User: The target is a RimJ/RimL family protein N-acetyltransferase from Bacteroidota: MKLIPISNSLEENSSFLEAQDCPPIIDAMMDYYQKIGYNFPWVGYFAVDENKNPVGTGGFKGVPNNGKIEIAYHTFGMHEGKGIGTAICNELVSIAQNSDPSVLITARTLPVESSSCSILRKNGFTNLGVVIDPEDGEVFEWVIEKPIQP

The starting nanobody, numbered sequentially, is: QVQLVESGGGLVQPGGSLRLSCAASGSDFGLKSMGWYRQAPGKQRELVAHIIKDGGIVYADSVKGRFTISRDNAKNTVYLQMNSLKPEDTAVYYCNEDDADLTFSRRLWGDALTSWGQGTQVTVSS

Backbone model:
Amino acid sequence: MKLIPISNSLEENSSFLEAQDCPPIIDAMMDYYQKIGYNFPWVGYFAVDENKNPVGTGGFKGVPNNGKIEIAYHTFGMHEGKGIGTAICNELVSIAQNSDPSVLITARTLPVESSSCSILRKNGFTNLGVVIDPEDGEVFEWVIEKPIQP
Amino acid sequence: QVQLVESGGGLVQPGGSLRLSCAASGSDFGLKSMGWYRQAPGKQRELVAHIIKDGGIVYADSVKGRFTISRDNAKNTVYLQMNSLKPEDTAVYYCNEDDADLTFSRRLWGDALTSWGQGTQVTVSS
């Protein structure tokens, strides 16, 4: 599995336009780039399998800010239960640590036990408890300082 | 492709009860997180209750102890039982189907991961 950057140019994203799950993600990412800019490697990504089929998406909330970077990821529905979420999360952590080793990598989940919590634990995230998110209300805040390759 | 249809809204006195239903079609219902959101006039849409795909449940603080979310996978339906209703519960209630793992994923990719119903009006009138 590899992460492929989602470009700020529709032409460069053209190979994904025929995959059912990808065009809405491209639209959302290109709209997001209009708002915050395109700042590689702090961008959106498609996850592709060994056959180049898109299996999910990942990305970052802007660029590192106040020493933190929040991640996002999602496994496309037909690929759930295959460890793909864990793998996407691991690759995002690796990108962040390689790009800015001093940054705290964060994630937020609903404040209940879930498969998302299990994925974060497998990738070395620690649950810091409940915080108030301006948009989502009470959420769990998760953080990792774990090096991928010491 | 996914259609969500809410029902069960109406006018009720303070302290009363309503049961909202949301029927889903064209969806792999058992693999999705389902939720209820509400939007009062002049306010932003806010979470009311969420039942995640692995069975966990989240409630907004303002409704804890009064509202109960449940799901019936055989009927592809999610329910919101609303008891002890207050005037501040007056809003349009929206059902959603959510495929996001993280809360930021839902905000970042929006409608790519989330389907919404048309809404049902709940009015609590003193």
């Amino acid at each position: 599995m590899k992460l492929i950057p989602i470009s700020n140019s529709l032409e460069e994203n053209s190979s994904f336009l025929e995959a059912q799950d990808c065009p809405p993600i491209i639209d959302a990412m290109m709209d997001y780039y209009q708002k915050i800019g395109y700042n590689f490697p702090w961008v959106g990504y498609f996850a592709v399998d060994e056959n180049k089929n898109p299996v999910g998406t990942g990305g970052f909330k802007g660029v590192p800010n106040n020493g933190k970077i929040e991640i996002a990821y999602h496994t496309f529905g037909m690929h759930e239960g295959k460890g793909i979420g864990t793998a996407i999360c691991n690759e995002l952590v690796s990108i962040a640590q390689n790009s800015d080793p001093s940054v705290l990598i964060t994630a937020r989940t609903l404040p209940v036990e879930s498969s998302s919590c299990s994925i974060l634990r497998k990738n070395g995230f620690t649950n810091l408890g409940v915080v108030i998110d301006p948009e989502d209300g009470e959420v769990f805040e998760w953080v990792i300082e774990k090096p991928i390759q010491p | 492709q996914v259609q969500l249809v809410e029902s069960g809204g109406g006018l009720v006195q303070p302290g009363g009860s309503l049961r909202l239903s949301c029927a889903a079609s064209g969806s792999d219902f058992g693999l999705k997180s389902m939720g209820w959101y509400r939007q009062a006039p002049g306010k932003q849409r806010e979470l009311v209750a969420h039942i995640i795909k692995d069975g966990g449940i989240v409630y907004a603080d303002s409704v804890k102890g009064r509202f109960t979310i449940s799901r019936d996978n055989a009927k592809n339906t999610v329910y919101l039982q609303m008891n002890s209703l207050k005037p501040e519960d007056t809003a349009v209630y929206y059902c959603n189907e959510d495929d996001a793992d993280l809360t930021f994923s839902r905000r970042l990719w929006g409608d790519a991961l989330t389907s919404w119903g048309q809404g049902t009006q709940v009015t609590v009138s003193s």

Expert: All structures and binding effects here are computed predictions, untested by experiment.

User: What do D99H and S105M do in the binder's CDR3?

Expert: This mutant is disfavored by the calculation. Originally, Asp99 hydrogen-bonds through its backbone to target His74, and Ser105 to the backbone of target Tyr73. The mutant has no reliable pose, so its contacts cannot explain the result.

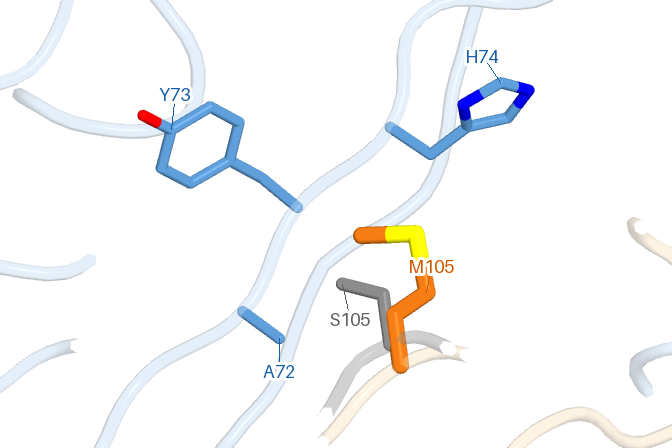
S105M near target Ala72, Tyr73 and His74, with the old side chain gray, the new orange and the target blue. Throughout, dashed lines are the polar contacts of just the one model drawn; the text counts only contacts that most of the models share.

User: What about V58A in CDR2, with S105G?

Expert: The pair is predicted to bind more weakly. Val58 rests against target Leu110, Pro111 and Val112, whereas the shorter alanine makes no lasting contact. Gly105 also gives up the serine's hydrogen bond, so either loss could matter.

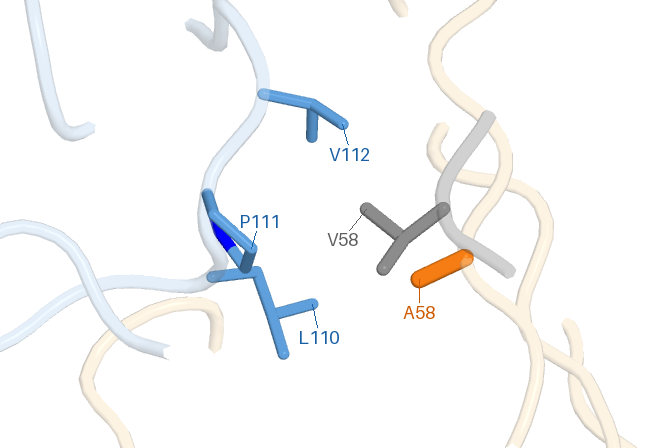
V58A beside target Leu110, Pro111 and Val112.

User: And R107Y in CDR3?

Expert: Predicted binding is essentially unchanged, so the starting design stays. Arg107 forms salt bridges with target Glu135 and Asp136, while tyrosine only grazes target Tyr32 and Glu135. Those bridges seem dispensable in this version of the loop.

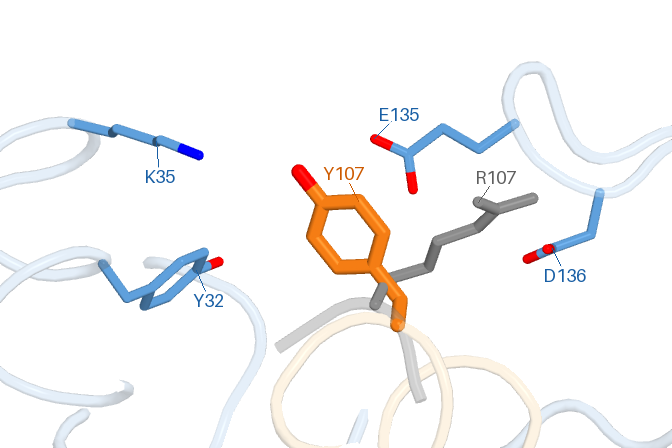
R107Y near target Tyr32, Glu135 and Asp136.

User: How does S105R fare?

Expert: The calculation has no clear preference, and the mutation is not kept. Arginine trades the hydrogen bond to target Tyr73 for one to target His74. Nearby, binder Asp101 gains a backbone bond to target Leu110 while binder Asp99 loses its own, suggesting an even exchange.

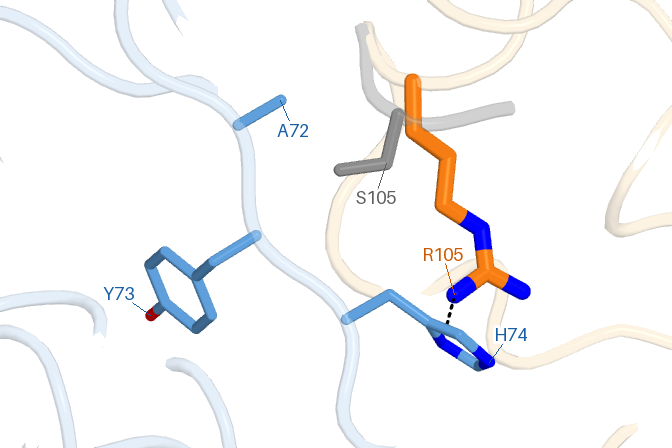
S105R beside target Ala72, Tyr73 and His74.

User: Suppose S105R comes with D54L in CDR2?

Expert: That combination is disfavored by the calculation and yields no dependable pose. Since S105R alone is neutral, suspicion falls on D54L: leucine's side chain cannot replace the hydrogen bonds from Asp54 to target Ser115.

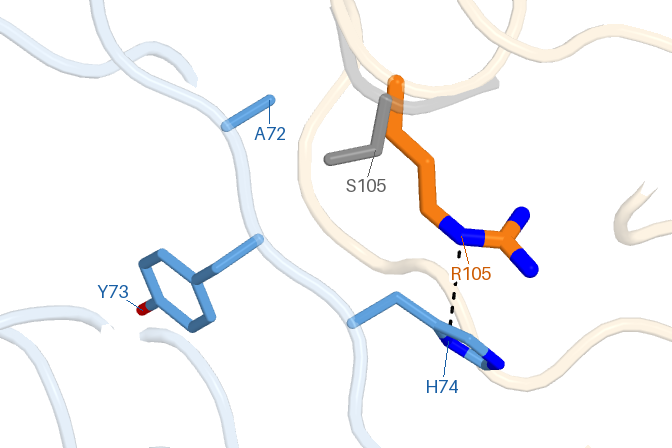
S105R near target Ala72, Tyr73 and His74.

User: What does D54E do?

Expert: It is predicted to bind more tightly and becomes the best design so far. Like aspartate, Glu54 touches target Ser114 and hydrogen-bonds to the side chain and backbone of target Ser115. Its extra reach may ease that geometry, though the contacts themselves do not explain the gain.

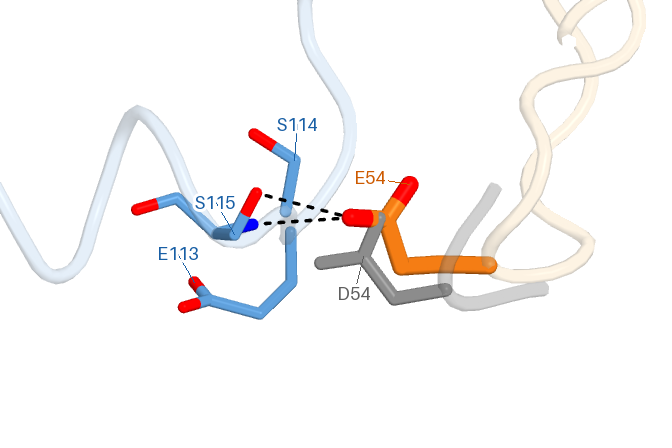
D54E beside target Glu113, Ser114 and Ser115.

User: From there, what about K53Y and E54L in CDR2?

Expert: This mutant is predicted to bind far more weakly. Tyr53 leans on target Ser115 in place of lysine's salt bridge to target Glu80. Leu54 still touches target Ser114 but loses both bonds to Ser115. Simple packing appears a poor substitute for these polar links.

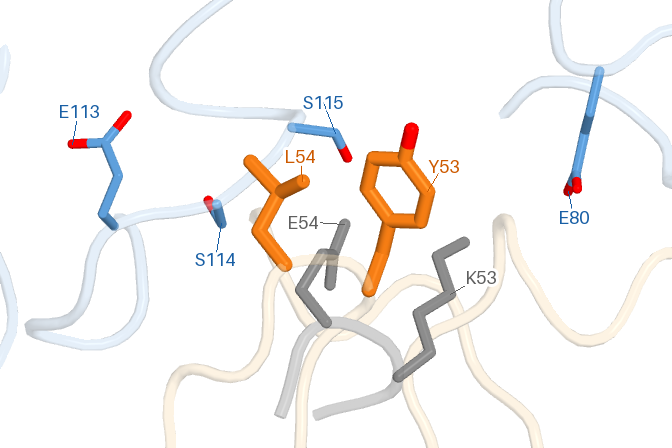
K53Y and E54L near target Glu80, Ser114 and Ser115.

User: And E54R with F104M in CDR3?

Expert: The calculation strongly disfavors them. Arg54 reverses the charge and holds no stable contact. Phe104 lies against target Tyr32, Phe60, Lys61 and Ala72, while methionine keeps only Ala72 and adds Tyr73. Both sites change, so neither alone can be blamed.

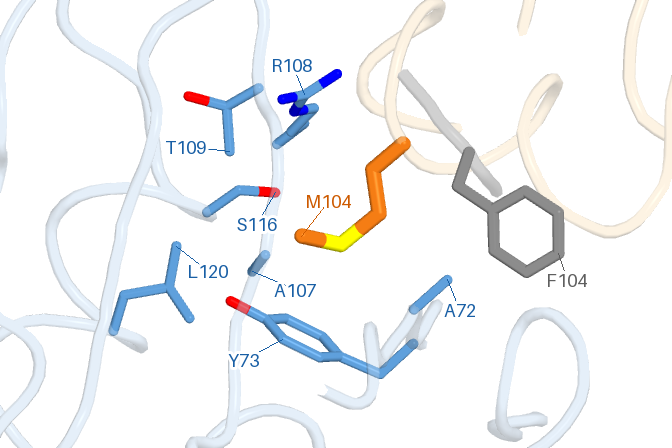
F104M near target Ala72, Tyr73 and Arg108.

User: What happens with E54S alone?

Expert: Much weaker binding is predicted. Serine can hydrogen-bond, yet it loses hold of target Ser114 and Ser115. Position 54 probably needs a carboxylate, which suits the backbone amides and positive dipole at the start of this target helix.

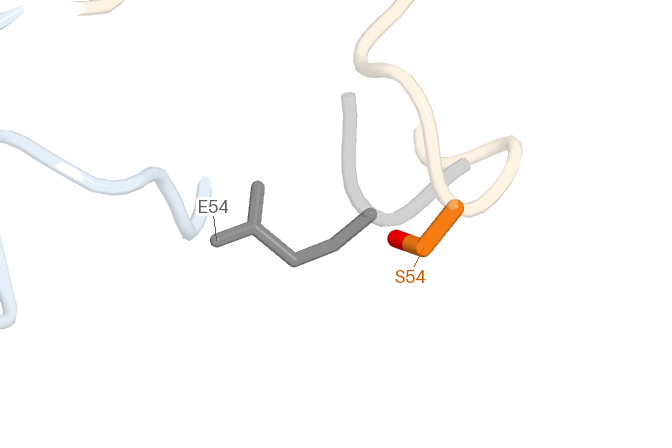
E54S, with the old binder laid onto the new pose and no target residue close enough to draw.

User: What about F104G and L108F, both in CDR3?

Expert: The pair is favored by the calculation, giving a new best design so far. Leu108 touches target Met29 and Tyr32; Phe108 keeps those and extends to target Gly59, Phe60, Lys61 and Ala72, largely taking over Phe104's site. Gly104 instead bonds through its backbone to target Lys61 and Asp136. Glycine plausibly makes room for the relocated ring, although neither mutation is assessed alone.

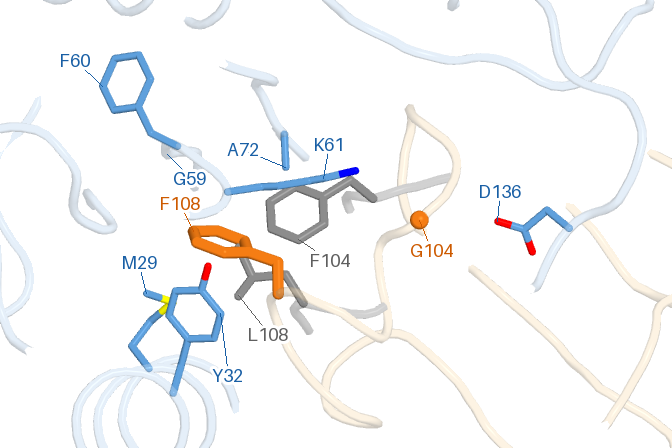
F104G and L108F among target Met29, Tyr32, Phe60, Lys61 and Asp136.

User: On that design, how does V58F do in CDR2?

Expert: It is predicted to bind more weakly. Valine sits against target Pro111 and Val112. Phenylalanine keeps Pro111 but exchanges Val112 for the charged target Glu138, probably a poorer neighbor for a nonpolar ring.

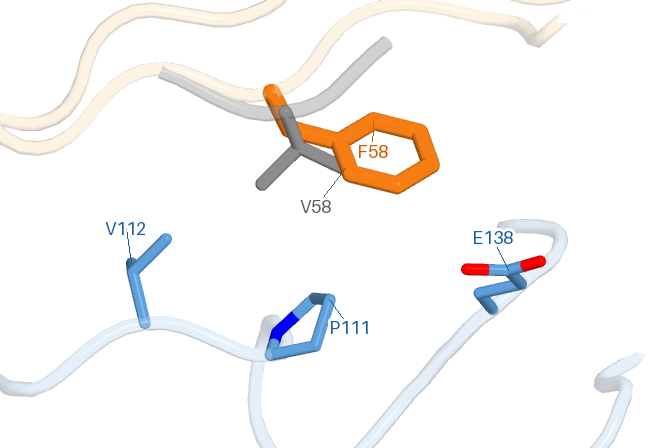
V58F beside target Pro111, Val112 and Glu138.

User: And D99L with L102M in CDR3?

Expert: The calculation rates this mutant about level, so neither mutation is retained. Leu99 preserves the backbone bond to target His74, which needs no particular side chain. Met102 keeps target Ala72 and Tyr73 while swapping target Ile71 and Ala107 for Thr109 and Leu120, suggesting that this site accepts another sizable hydrophobic residue.

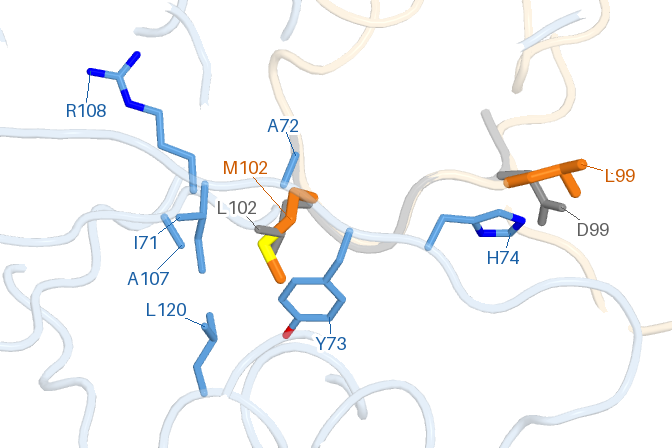
D99L and L102M near target Ala72, Tyr73, His74 and Leu120.

User: What does L102G do?

Expert: Weaker binding is predicted. Leucine nestles against target Ile71, Ala72, Tyr73 and Ala107, while glycine merely brushes Tyr73 and a few nearby residues. Removing the side chain likely leaves a hydrophobic space unfilled.

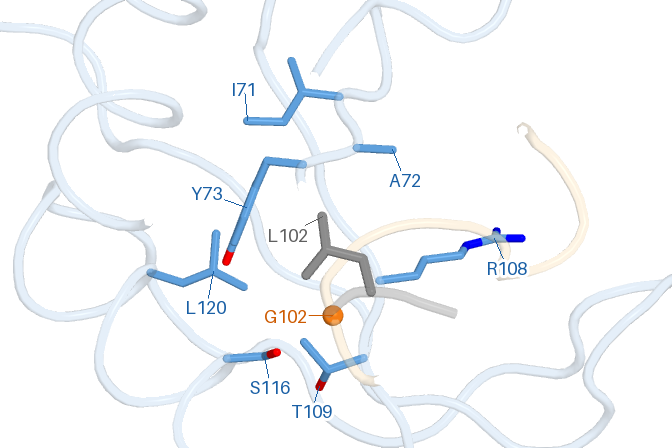
L102G near target Ile71, Ala72 and Tyr73.

User: What about A100Q and T103A in CDR3?

Expert: Together they are predicted to bind more tightly, making this the best design so far. Gln100, like alanine, hardly reaches target His74. Ala103 loses threonine's side-chain bond to target Arg108 but retains the packing and the backbone bonds to target Lys61 and Arg108. Binder Asp99 and Asp101 gain hydrogen bonds to target His74 and Thr75, respectively. The loop may settle better, but neither mutation can be credited separately.

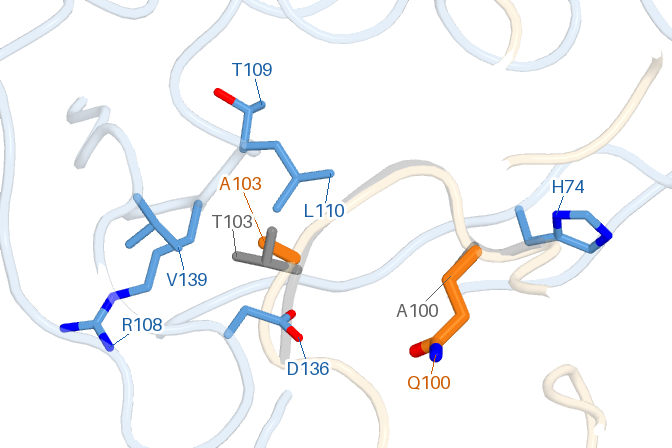
A100Q and T103A near target His74, Arg108, Leu110 and Asp136.

User: And G104F with R107K in that loop?

Expert: This mutant is strongly disfavored by the calculation. Phe104 packs against target Asp136 and Val139 but loses glycine's backbone bond to Asp136. Arg107 by now forms salt bridges with target Glu70, Asp133 and Glu135; lysine loses them despite sharing its charge. With binder Phe108 occupying the old site of ring 104, restoring that ring may distort the loop, though R107K could also be responsible.

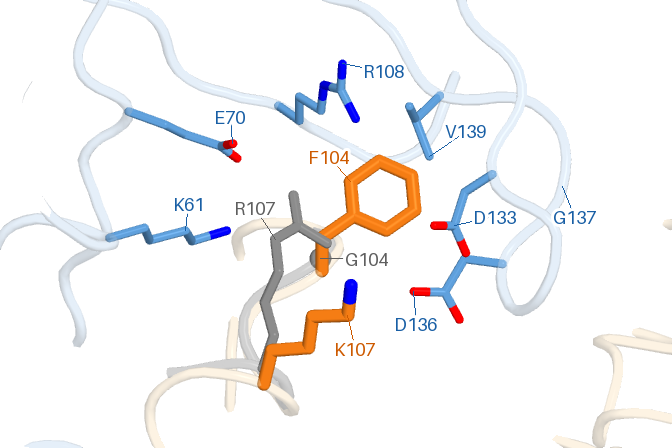
G104F and R107K near target Lys61, Glu70, Asp133 and Asp136.

User: Which design is best overall?

Expert: The one carrying D54E, A100Q, T103A, F104G and L108F. It has a confidently modeled interface and is predicted to bind far more tightly than the starting nanobody: QVQLVESGGGLVQPGGSLRLSCAASGSDFGLKSMGWYRQAPGKQRELVAHIIKEGGIVYADSVKGRFTISRDNAKNTVYLQMNSLKPEDTAVYYCNEDDQDLAGSRRFWGDALTSWGQGTQVTVSS

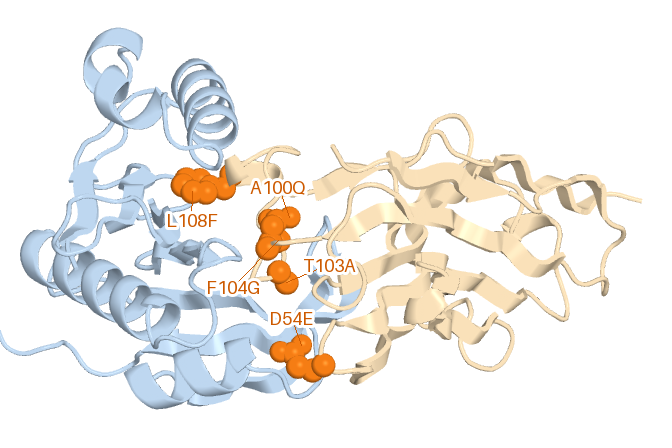
The final complex, with the target pale blue, the binder pale orange and side chains that differ from the start as orange spheres.

User: What does this target want from a binder?

Expert: In CDR2, the predictions favor an acid at position 54, preferably glutamate, facing target Ser115, and a compact valine at 58 against target Pro111 and Val112.

In CDR3, they favor a substantial hydrophobic residue at 102 beside target Tyr73, and phenylalanine at 108, against target Tyr32 and Phe60, paired with glycine at 104. Alanine at 103 is favored together with glutamine at 100. Binder Trp109 packs along target Ala72 to His74, and binder Arg106 and Arg107 meet the acidic patch around target Glu135, though their individual worth in the final design is unestablished.

The predictions argue against losing the acid at 54, enlarging 58 to phenylalanine, stripping the side chain from 102, or restoring phenylalanine at 104 together with lysine at 107.